Changes to a minibinder against a bacterial AAA-type ATPase domain

The surface covered by the binder was a largely hydrophobic stretch of strands, bordered by acidic and polar residues, on a bacterial ATPase AAA-type core domain-containing protein. The binder was a helical miniprotein of 87 residues. All structures and binding outcomes here are computed predictions, and none was measured.

Target sequence: MPNLNSLALSSNVTFFGGGNGLYILDEPEAALSPIKQMAMLTIINELVKKKSQFIIATHSPILMAYPDADIFVIDDDGIMKTPYKKTDNYIITRKFLENPEKMMGYLFE

Starting binder: MTEEQRADLVALSMLVAERLAYYGERMDSDPEARAEYEKTLEFGVLLVAFMVGLRGKKPVDRGLFRRAMRAAFPDIDPDEFLRRFFN

Folding the sequences together gives this model.
């Protein structure tokens, strides 16, 4: 685990092109608290207002909640545009946080 | 990853960004621009997944990648591109 963060940081930001920037971010939520992930949404929103574009590889239900984001789920069968509330990231995280004790009961049986 | 492989990924990402900007401005009034925007966006997402897969995560399906590249960039040979990363 200790060497993966250096690779993620080195590849998280990509070239500005055509007068409007494109940011490619690879799991930018790594090592960030939930409050810092929310602060990142603020930064993303300011850049989007200035016509920047983002493609973000993420597992974060906080980052995925960005309004009007197109979410693409990629699996062995293909790529599918998926509503936020139908993603496993949203569904599983929400259910876990609503009742962690119940979920631990299922996980440990 | 070599410097040549990184330059190829950067160049292709720049082409994706340029096309998304171009077709994005036109897609509300032009159905052909909307179709091109959607193809380009799908490929851009797969390009990001490809870059993530090169770093030791699950690789994106090469058949899916080839089809999306050919749809968005018909003048690029996807087999020649992929050869630079897997041979």
């Amino acid at each position: 685990m200790p060497n993966l963060n250096s690779l993620a940081l080195s590849s998280n930001v990509t070239f500005f092109g055509g007068g409007n920037g494109l940011y490619i971010l690879d799991e930018p939520e790594a090592a960030l608290s939930p409050i810092k992930q929310m602060a990142m949404l603020t930064i993303i929103n300011e850049l989007v207002k200035k016509k920047s574009q983002f493609i973000i590889a993420t597992h974060s239900p906080i980052l995925m909640a960005y309004p009007d984001a197109d979410i693409f789920v990629i699996d062995d069968d293909g790529i599918m545009k998926t509503p936020y509330k139908k993603t496993d990231n949203y569904i599983i995280t929400r259910k876990f946080l609503e009742n962690p004790e119940k979920m631990m009961g299922y996980l440990f049986e | 990853m070599t410097e040549e492989q990184r330059a190829d990924l950067v160049a292709l990402s720049m082409l994706v960004a340029e096309r998304l900007a171009y077709y994005g401005e036109r897609m509300d009034s032009d159905p052909e621009a909307r179709a091109e925007y959607e193809k380009t966006l799908e490929f851009g997402v797969l390009l990001v997944a490809f870059m993530v897969g090169l770093r030791g995560k699950k690789p994106v399906d090469r058949g899916l990648f080839r089809r999306a590249m050919r749809a968005a960039f018909p003048d690029i040979d996807p087999d020649e591109f992929l050869r630079r990363f897997f041979n």

In the starting model, the binder's first helix met target Leu22 and Gln53. Its second helix lay across target Ile24, Ile55, Phe72, Ile74 and Ile79, and its third reached target Gly78. Binder Arg55, Lys57 and Lys58 formed salt bridges with target Asp26, Glu27 and Asp76, respectively. Each variant was made from the running best and compared with it, and all changes were in the binder.

Ser13Ala/Val45Glu scored below the starting design and was dropped. Ser13, in the first helix, had only grazed target Leu22 and Ile24, while Val45, in the second, had nestled against target Phe72, Ile74 and Ile79. The variant could not be placed reliably on the target. Burying a carboxylate among those hydrophobic side chains was a likely cost, though it was not tested alone.

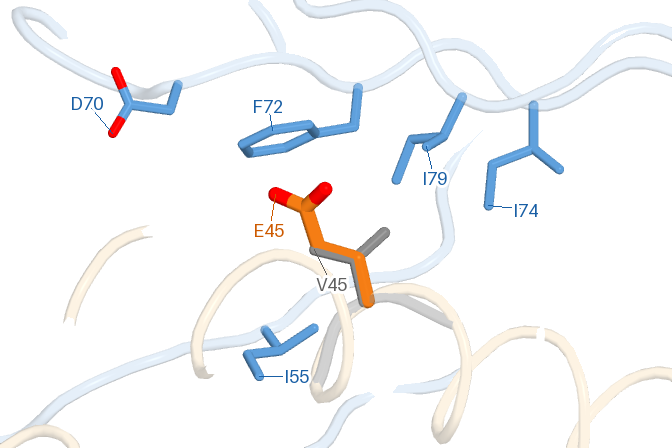
Val45Glu overlaid on the earlier pose near target Phe72, Ile74 and Ile79, with the old side chain gray, the new one orange and target residues blue. In every panel, a dashed line is a polar contact in that particular model; the text counts only contacts that most of the models share.

Gly44Arg/Lys58Arg was disfavored by the calculation. Gly44, in the second helix, had sat just within reach of target Ile55, and Lys58, in the following loop, had paired with target Asp76. No dependable binding arrangement emerged. Position 58 kept its charge, so a long, charged side chain crowding the former glycine site seemed the likelier problem.

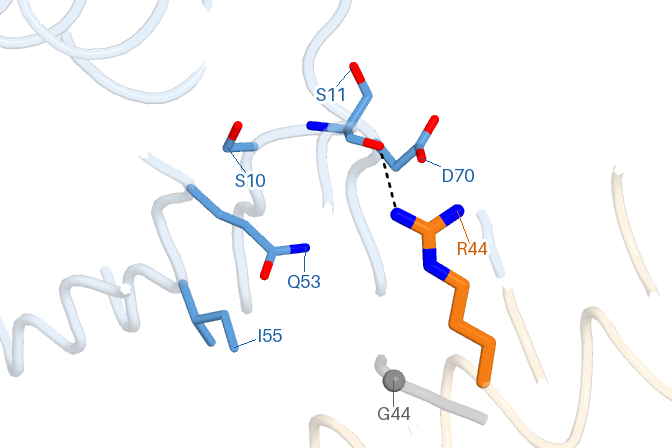
Gly44Arg with target Ser10, Ser11, Gln53, Ile55 and Asp70.

Ser13Asn/Leu46His ranked lower too. Leu46, in the second helix, had rested on target Ile79, and Ser13 lay near target Leu22 and Ile24. The variant's placement was uncertain, but both changes put larger polar groups beside aliphatic side chains, which cannot replace the hydrogen bonds those groups make with water.

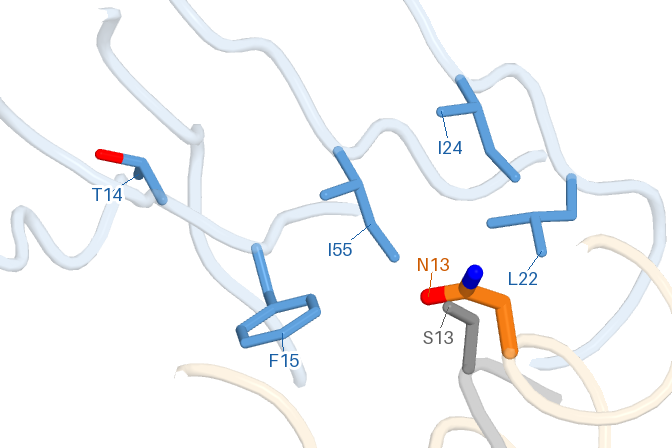
Ser13Asn with target Phe15, Leu22, Ile24 and Ile55.

Ser13Thr/Ala17Gly was computed to be favorable and became the running best. The binder shifted, and Thr13 pressed against target Ile24, which serine had only brushed. Position 17 traded alanine's contact with target Leu22 for a backbone hydrogen bond to target Gln53. Adding a methyl group at one site and removing one a turn later may have let the first helix settle closer.

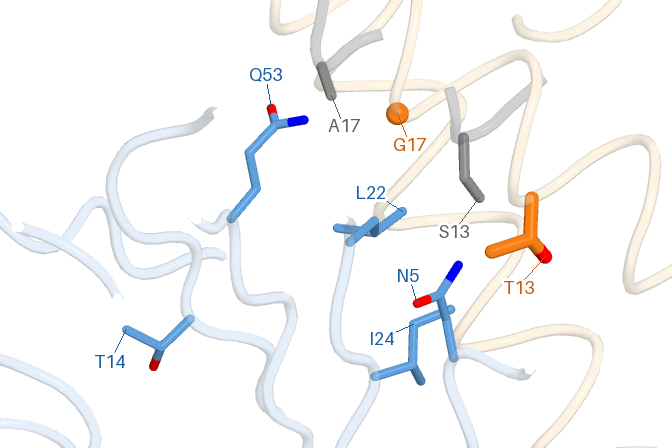
Ala17Gly and Ser13Thr with target Leu22, Ile24 and Gln53.

Met14Tyr/Val45Ile scored below the new running best. Met14, in the first helix, had made a marginal contact with target Asn3, and tyrosine found no consistent partner. Ile45 met the same target Phe72, Ile74 and Ile79 as valine had, although the binder moved. The contacts offered no clear explanation.

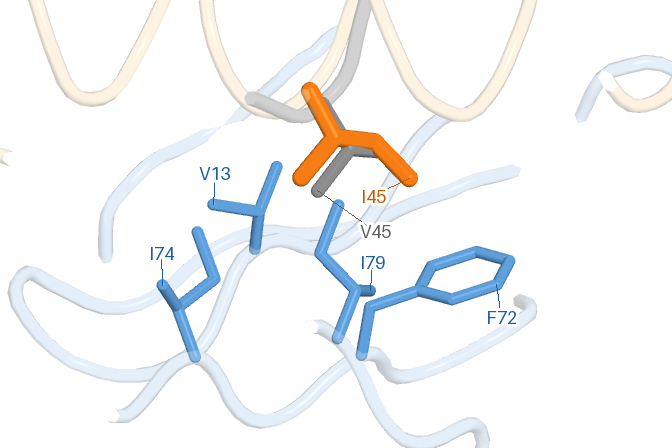
Val45Ile with target Val13, Phe72, Ile74 and Ile79.

Arg55Leu/Leu64Val was predicted to be harmful. At the end of the second helix, leucine could not maintain arginine's salt bridge with target Asp26 and merely skimmed target Leu9. In the third helix, the shorter Val64 kept target Gly78 but lost target Ile79. The binder also shifted and lost the hydrogen bond from Gly17 to target Gln53, so several losses could have contributed.

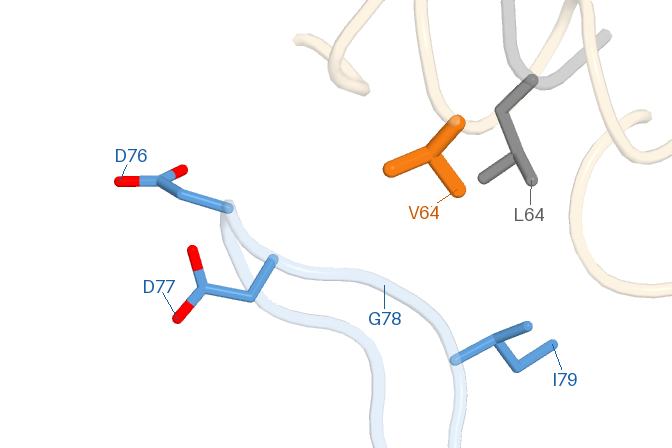
Leu64Val with target Asp76, Gly78 and Ile79.

Leu41Met/Gly44Arg/Lys57Arg/Asp61Tyr ranked far lower. Leu41, in the second helix, had leaned on target Phe72. Gly44 had been in light contact with target Ile55, and the loop residues Lys57 and Asp61 with target Glu27 and Asp76, respectively. The prediction gave no trustworthy complex. Arginine at 44 had now appeared in two disfavored variants, consistent with limited room there, but never alone.

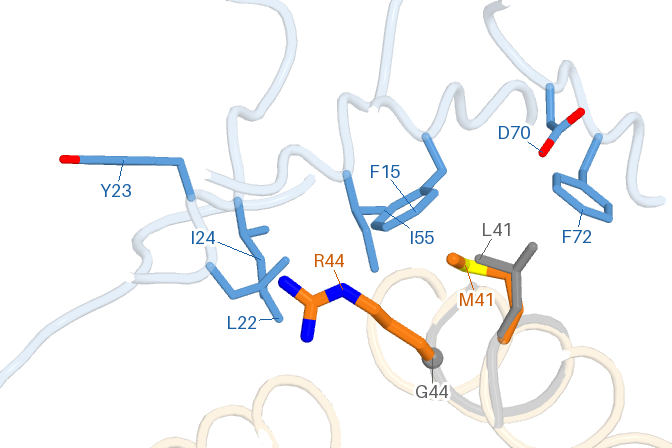
Leu41Met and Gly44Arg overlaid on the earlier pose near target Leu22, Ile24, Ile55 and Phe72.

Val48Ala/Leu64Met was favored by the calculation and carried forward. In the middle of the second helix, Ala48 only grazed target Ile24 and Ile55, which valine had contacted firmly. Met64 retained leucine's partners, target Gly78 and Ile79. As the binder shifted, its first helix gained contacts from Val16 to target Leu22 and from Ala21 to target Gly19. A smaller central side chain may have given up local packing for a better fit elsewhere.

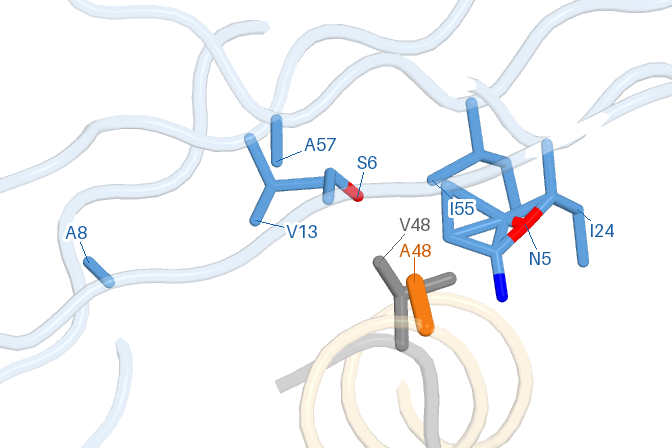
Val48Ala with target Val13, Ile24, Ile55 and Ala57.

Val16Trp/Lys57Tyr was computed to be strongly unfavorable. Val16 had fitted against target Leu22, and Lys57 had by now been bridging target Asp26 and Glu27. The variant had no reliable placement. Tryptophan may have been too large for the valine site, while tyrosine removed a positive charge from an acidic patch.

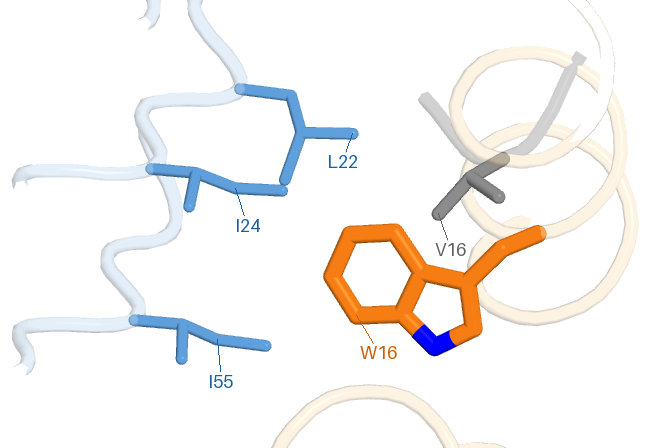
Val16Trp with target Leu22, Ile24 and Ile55.

Val45Leu/Val52Ser scored above the running best and replaced it. Val45 had touched target Val13, Phe72, Ile74 and Ile79, whereas Leu45, after a shift of the binder, bore on Phe72 alone. Farther along the second helix, Val52 had met target Leu7 and Asp26, and Ser52 lay against target Ser10. Longer reach toward the aromatic ring and a small hydroxyl side chain in polar surroundings were both plausible benefits.

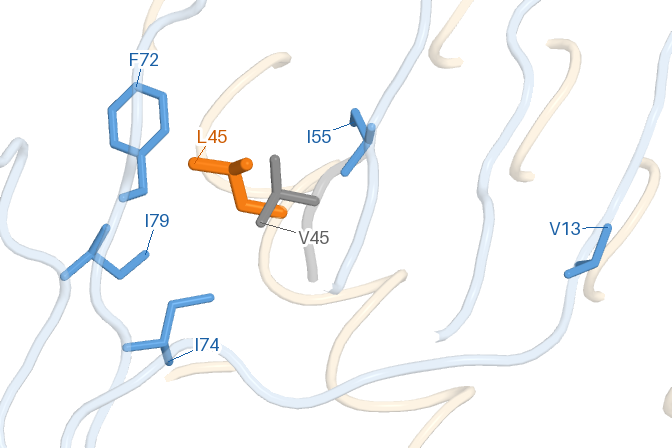
Val45Leu with target Val13, Phe72, Ile74 and Ile79.

Gly17Leu/Met64Thr ranked far below the running best. Gly17 had offered its backbone to target Gln53, and Met64 had covered target Gly78. The model could not position the variant with confidence. Leucine probably obstructed the close approach that glycine allowed, and threonine may have lacked the reach needed from the third helix.

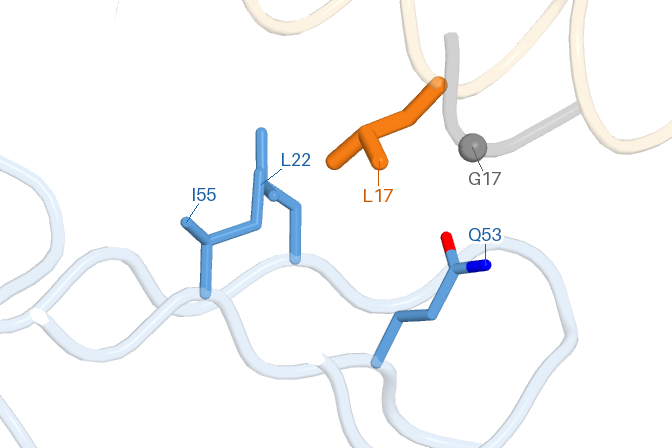
Gly17Leu with target Leu22, Gln53 and Ile55.

The calculation strongly disfavored Leu45Gln/Ser52Thr. The contacts at stake were Leu45 with target Phe72 and Ser52 with target Ser10, and no convincing complex was found. Like glutamate earlier, glutamine put a polar group into the hydrophobic patch. Threonine also restored the branching at 52 that valine had had, so neither change could be singled out.

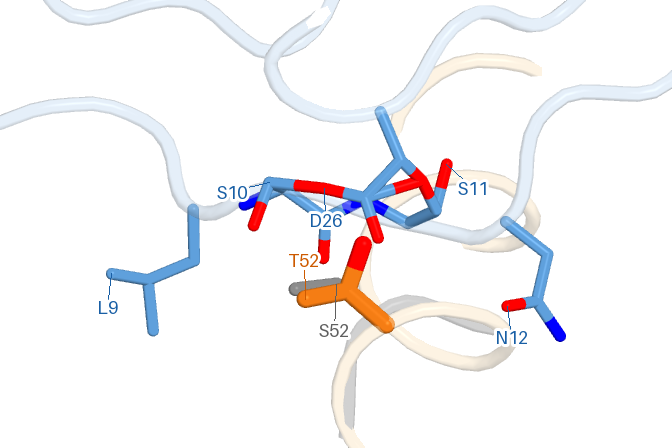
Ser52Thr overlaid on the earlier pose near target Leu9, Ser10, Ser11 and Asp26.

Arg55Ser/Lys58Asn was computed to be unfavorable. Arg55 had both lain against target Asp26 and paired with its charge, whereas serine hardly reached it. Asn58 kept lysine's contact with target Leu9 and lost the salt bridge to target Asp76, but it gained contact with target Ser10, including a hydrogen bond to its backbone. That bond apparently did not make up for the lost charge pairs.

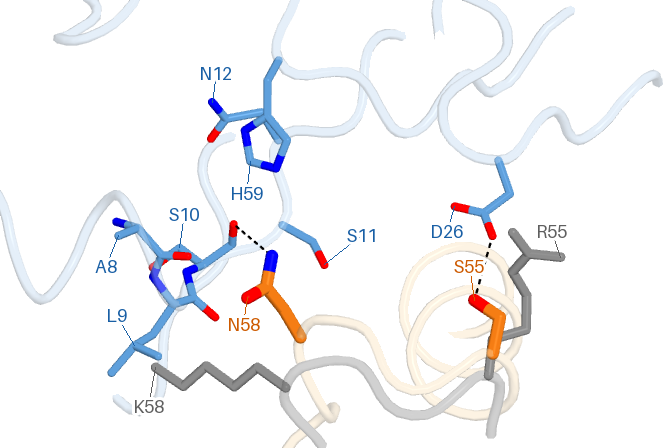
Lys58Asn and Arg55Ser with target Leu9, Ser10 and Asp26.

Gly17His/Ala48Leu/Ser52Lys/Gly53Thr was predicted to be very harmful. Gly17 had bonded to target Gln53, Ala48 had lightly touched target Ser10, Ser11, Ile24 and Ile55, and Ser52 had met target Ser10. Binder Gly53, in the second helix, had no regular partner. Every change enlarged a small residue, and the lack of a dependable placement was consistent with crowding that held the helices off the target.

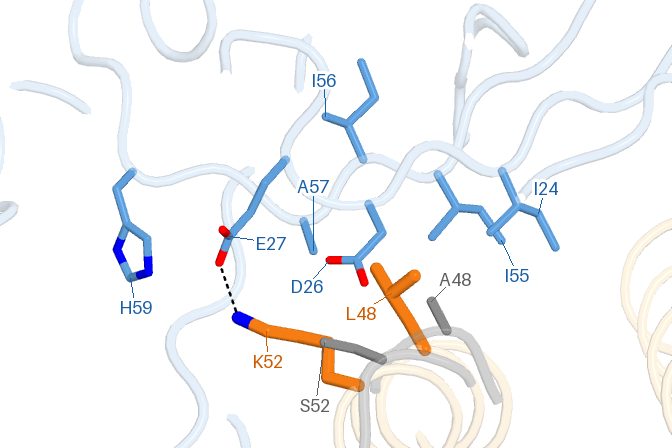
Ala48Leu and Ser52Lys with target Ile24, Asp26, Glu27 and Ile55.

Met14Ala/Glu42Asp/Asp61Asn/Arg83Ala ranked higher and was kept. Ala14 gave up the contact that methionine had been making with target Phe16. Asp42, in the second helix, stayed against target Ile79, Asn61 still grazed target Asp76, and position 83, in the fourth helix, had no steady partner before or after. Met64 gained contact with target Asp76, while Lys58 lost its salt bridge to that residue. Removing a negative charge near Asp76 may have eased repulsion, but the contacts did not settle the cause.

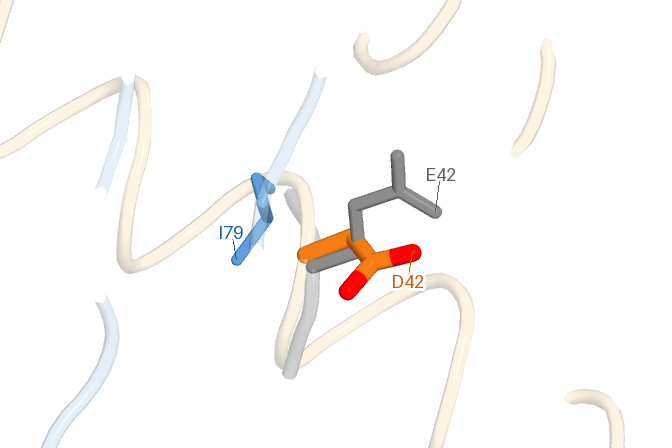
Glu42Asp with target Ile79.

Ala21Phe/Tyr37Phe/Leu41Gly/Ala49Gly scored far below the running best. Ala21 had sat against target Gly19. In the second helix, Leu41 had met target Phe72, Ala49 had brushed target Ile74, and Tyr37 had made no lasting contact. The binding arrangement was left uncertain. Phenylalanine at 21 may have collided with the target loop, while the glycines removed hydrophobic surface and could have loosened the helix.

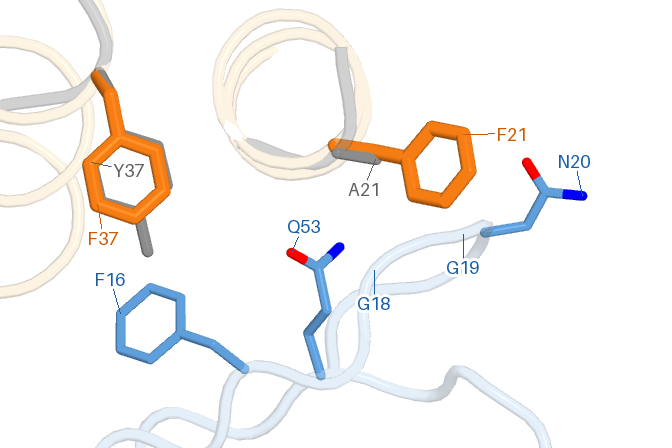
Ala21Phe and Tyr37Phe overlaid on the earlier pose near target Phe16, Gly19, Asn20 and Gln53.

Leu45Ile/Ala48Val was disfavored by the calculation. Ile45 added target Ile74 and Ile79 to the Phe72 contact, and Val48 pressed on target Ile24 and Ile55, which alanine had only skimmed. However, the binder shifted and Met51 lost its contact with target Ile24. Side chains branched close to the backbone may have propped the second helix in a poorer position despite the added local packing.

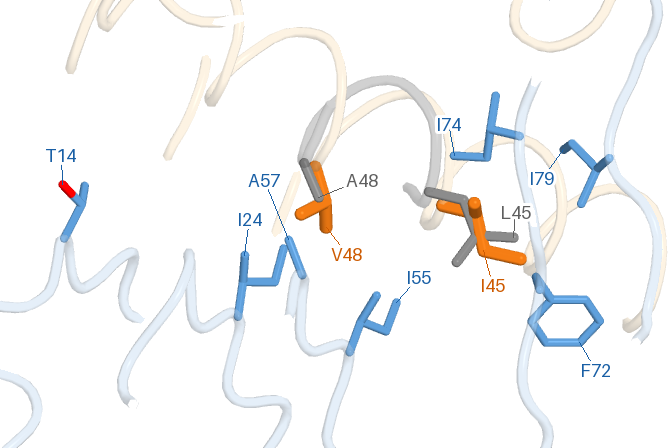
Leu45Ile and Ala48Val with target Ile24, Ile55, Phe72, Ile74 and Ile79.

The best design overall carried Ser13Thr/Met14Ala/Ala17Gly/Glu42Asp/Val45Leu/Val48Ala/Val52Ser/Asp61Asn/Leu64Met/Arg83Ala. It ranked far above the start in predicted binding, and its interface was modelled with confidence.

Final binder: MTEEQRADLVALTALVGERLAYYGERMDSDPEARAEYEKTLDFGLLLAAFMSGLRGKKPVNRGMFRRAMRAAFPDIDPDEFLARFFN

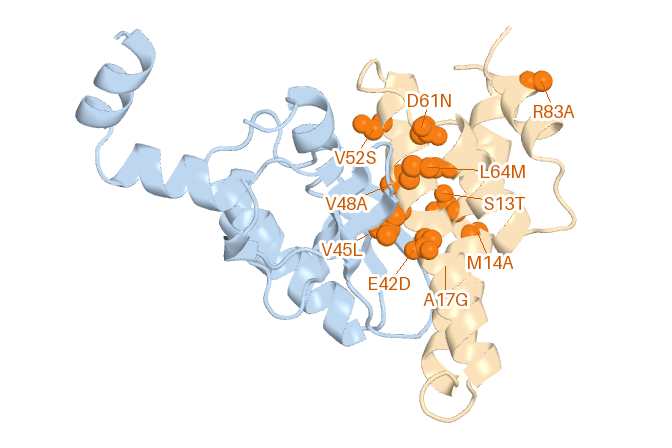
The whole final complex, with the target pale blue, the binder pale orange and side chains that differ from the start as orange spheres.

Because the changes always came in groups, the preferences at single positions remain inferences. The predictions favored moderately sized, mostly nonpolar side chains over the target's strands. Binder Thr13 and Val16 covered target Leu22, and Thr13, Leu47 and Met51 covered target Ile24. Binder Leu41 and Leu45 met target Phe72, while Leu46 and Asp42 lay against target Ile79. At 45, leucine was favored, and variants with isoleucine, glutamate or glutamine ranked lower.

The predictions also favored small residues where the helices came close. Binder Gly17 offered its backbone to target Gln53, Ala21 fitted against target Gly19, and Ser52 hydrogen-bonded to target Asp26 in the final model, with glycine at 44 and alanine at 48. At the acidic edge, the favored design kept binder Arg55 paired with target Asp26 and Lys57 with both Asp26 and Glu27, whereas the Lys58 bridge to target Asp76 appeared dispensable. The long, flexible Met64 reached target Asp76 and Gly78. On these predictions, a binder should avoid bulk at 16, 17, 21, 44, 48 and 52, polar groups at 45 and 46, short branched residues at 64, and loss of positive charge at 55 or 57.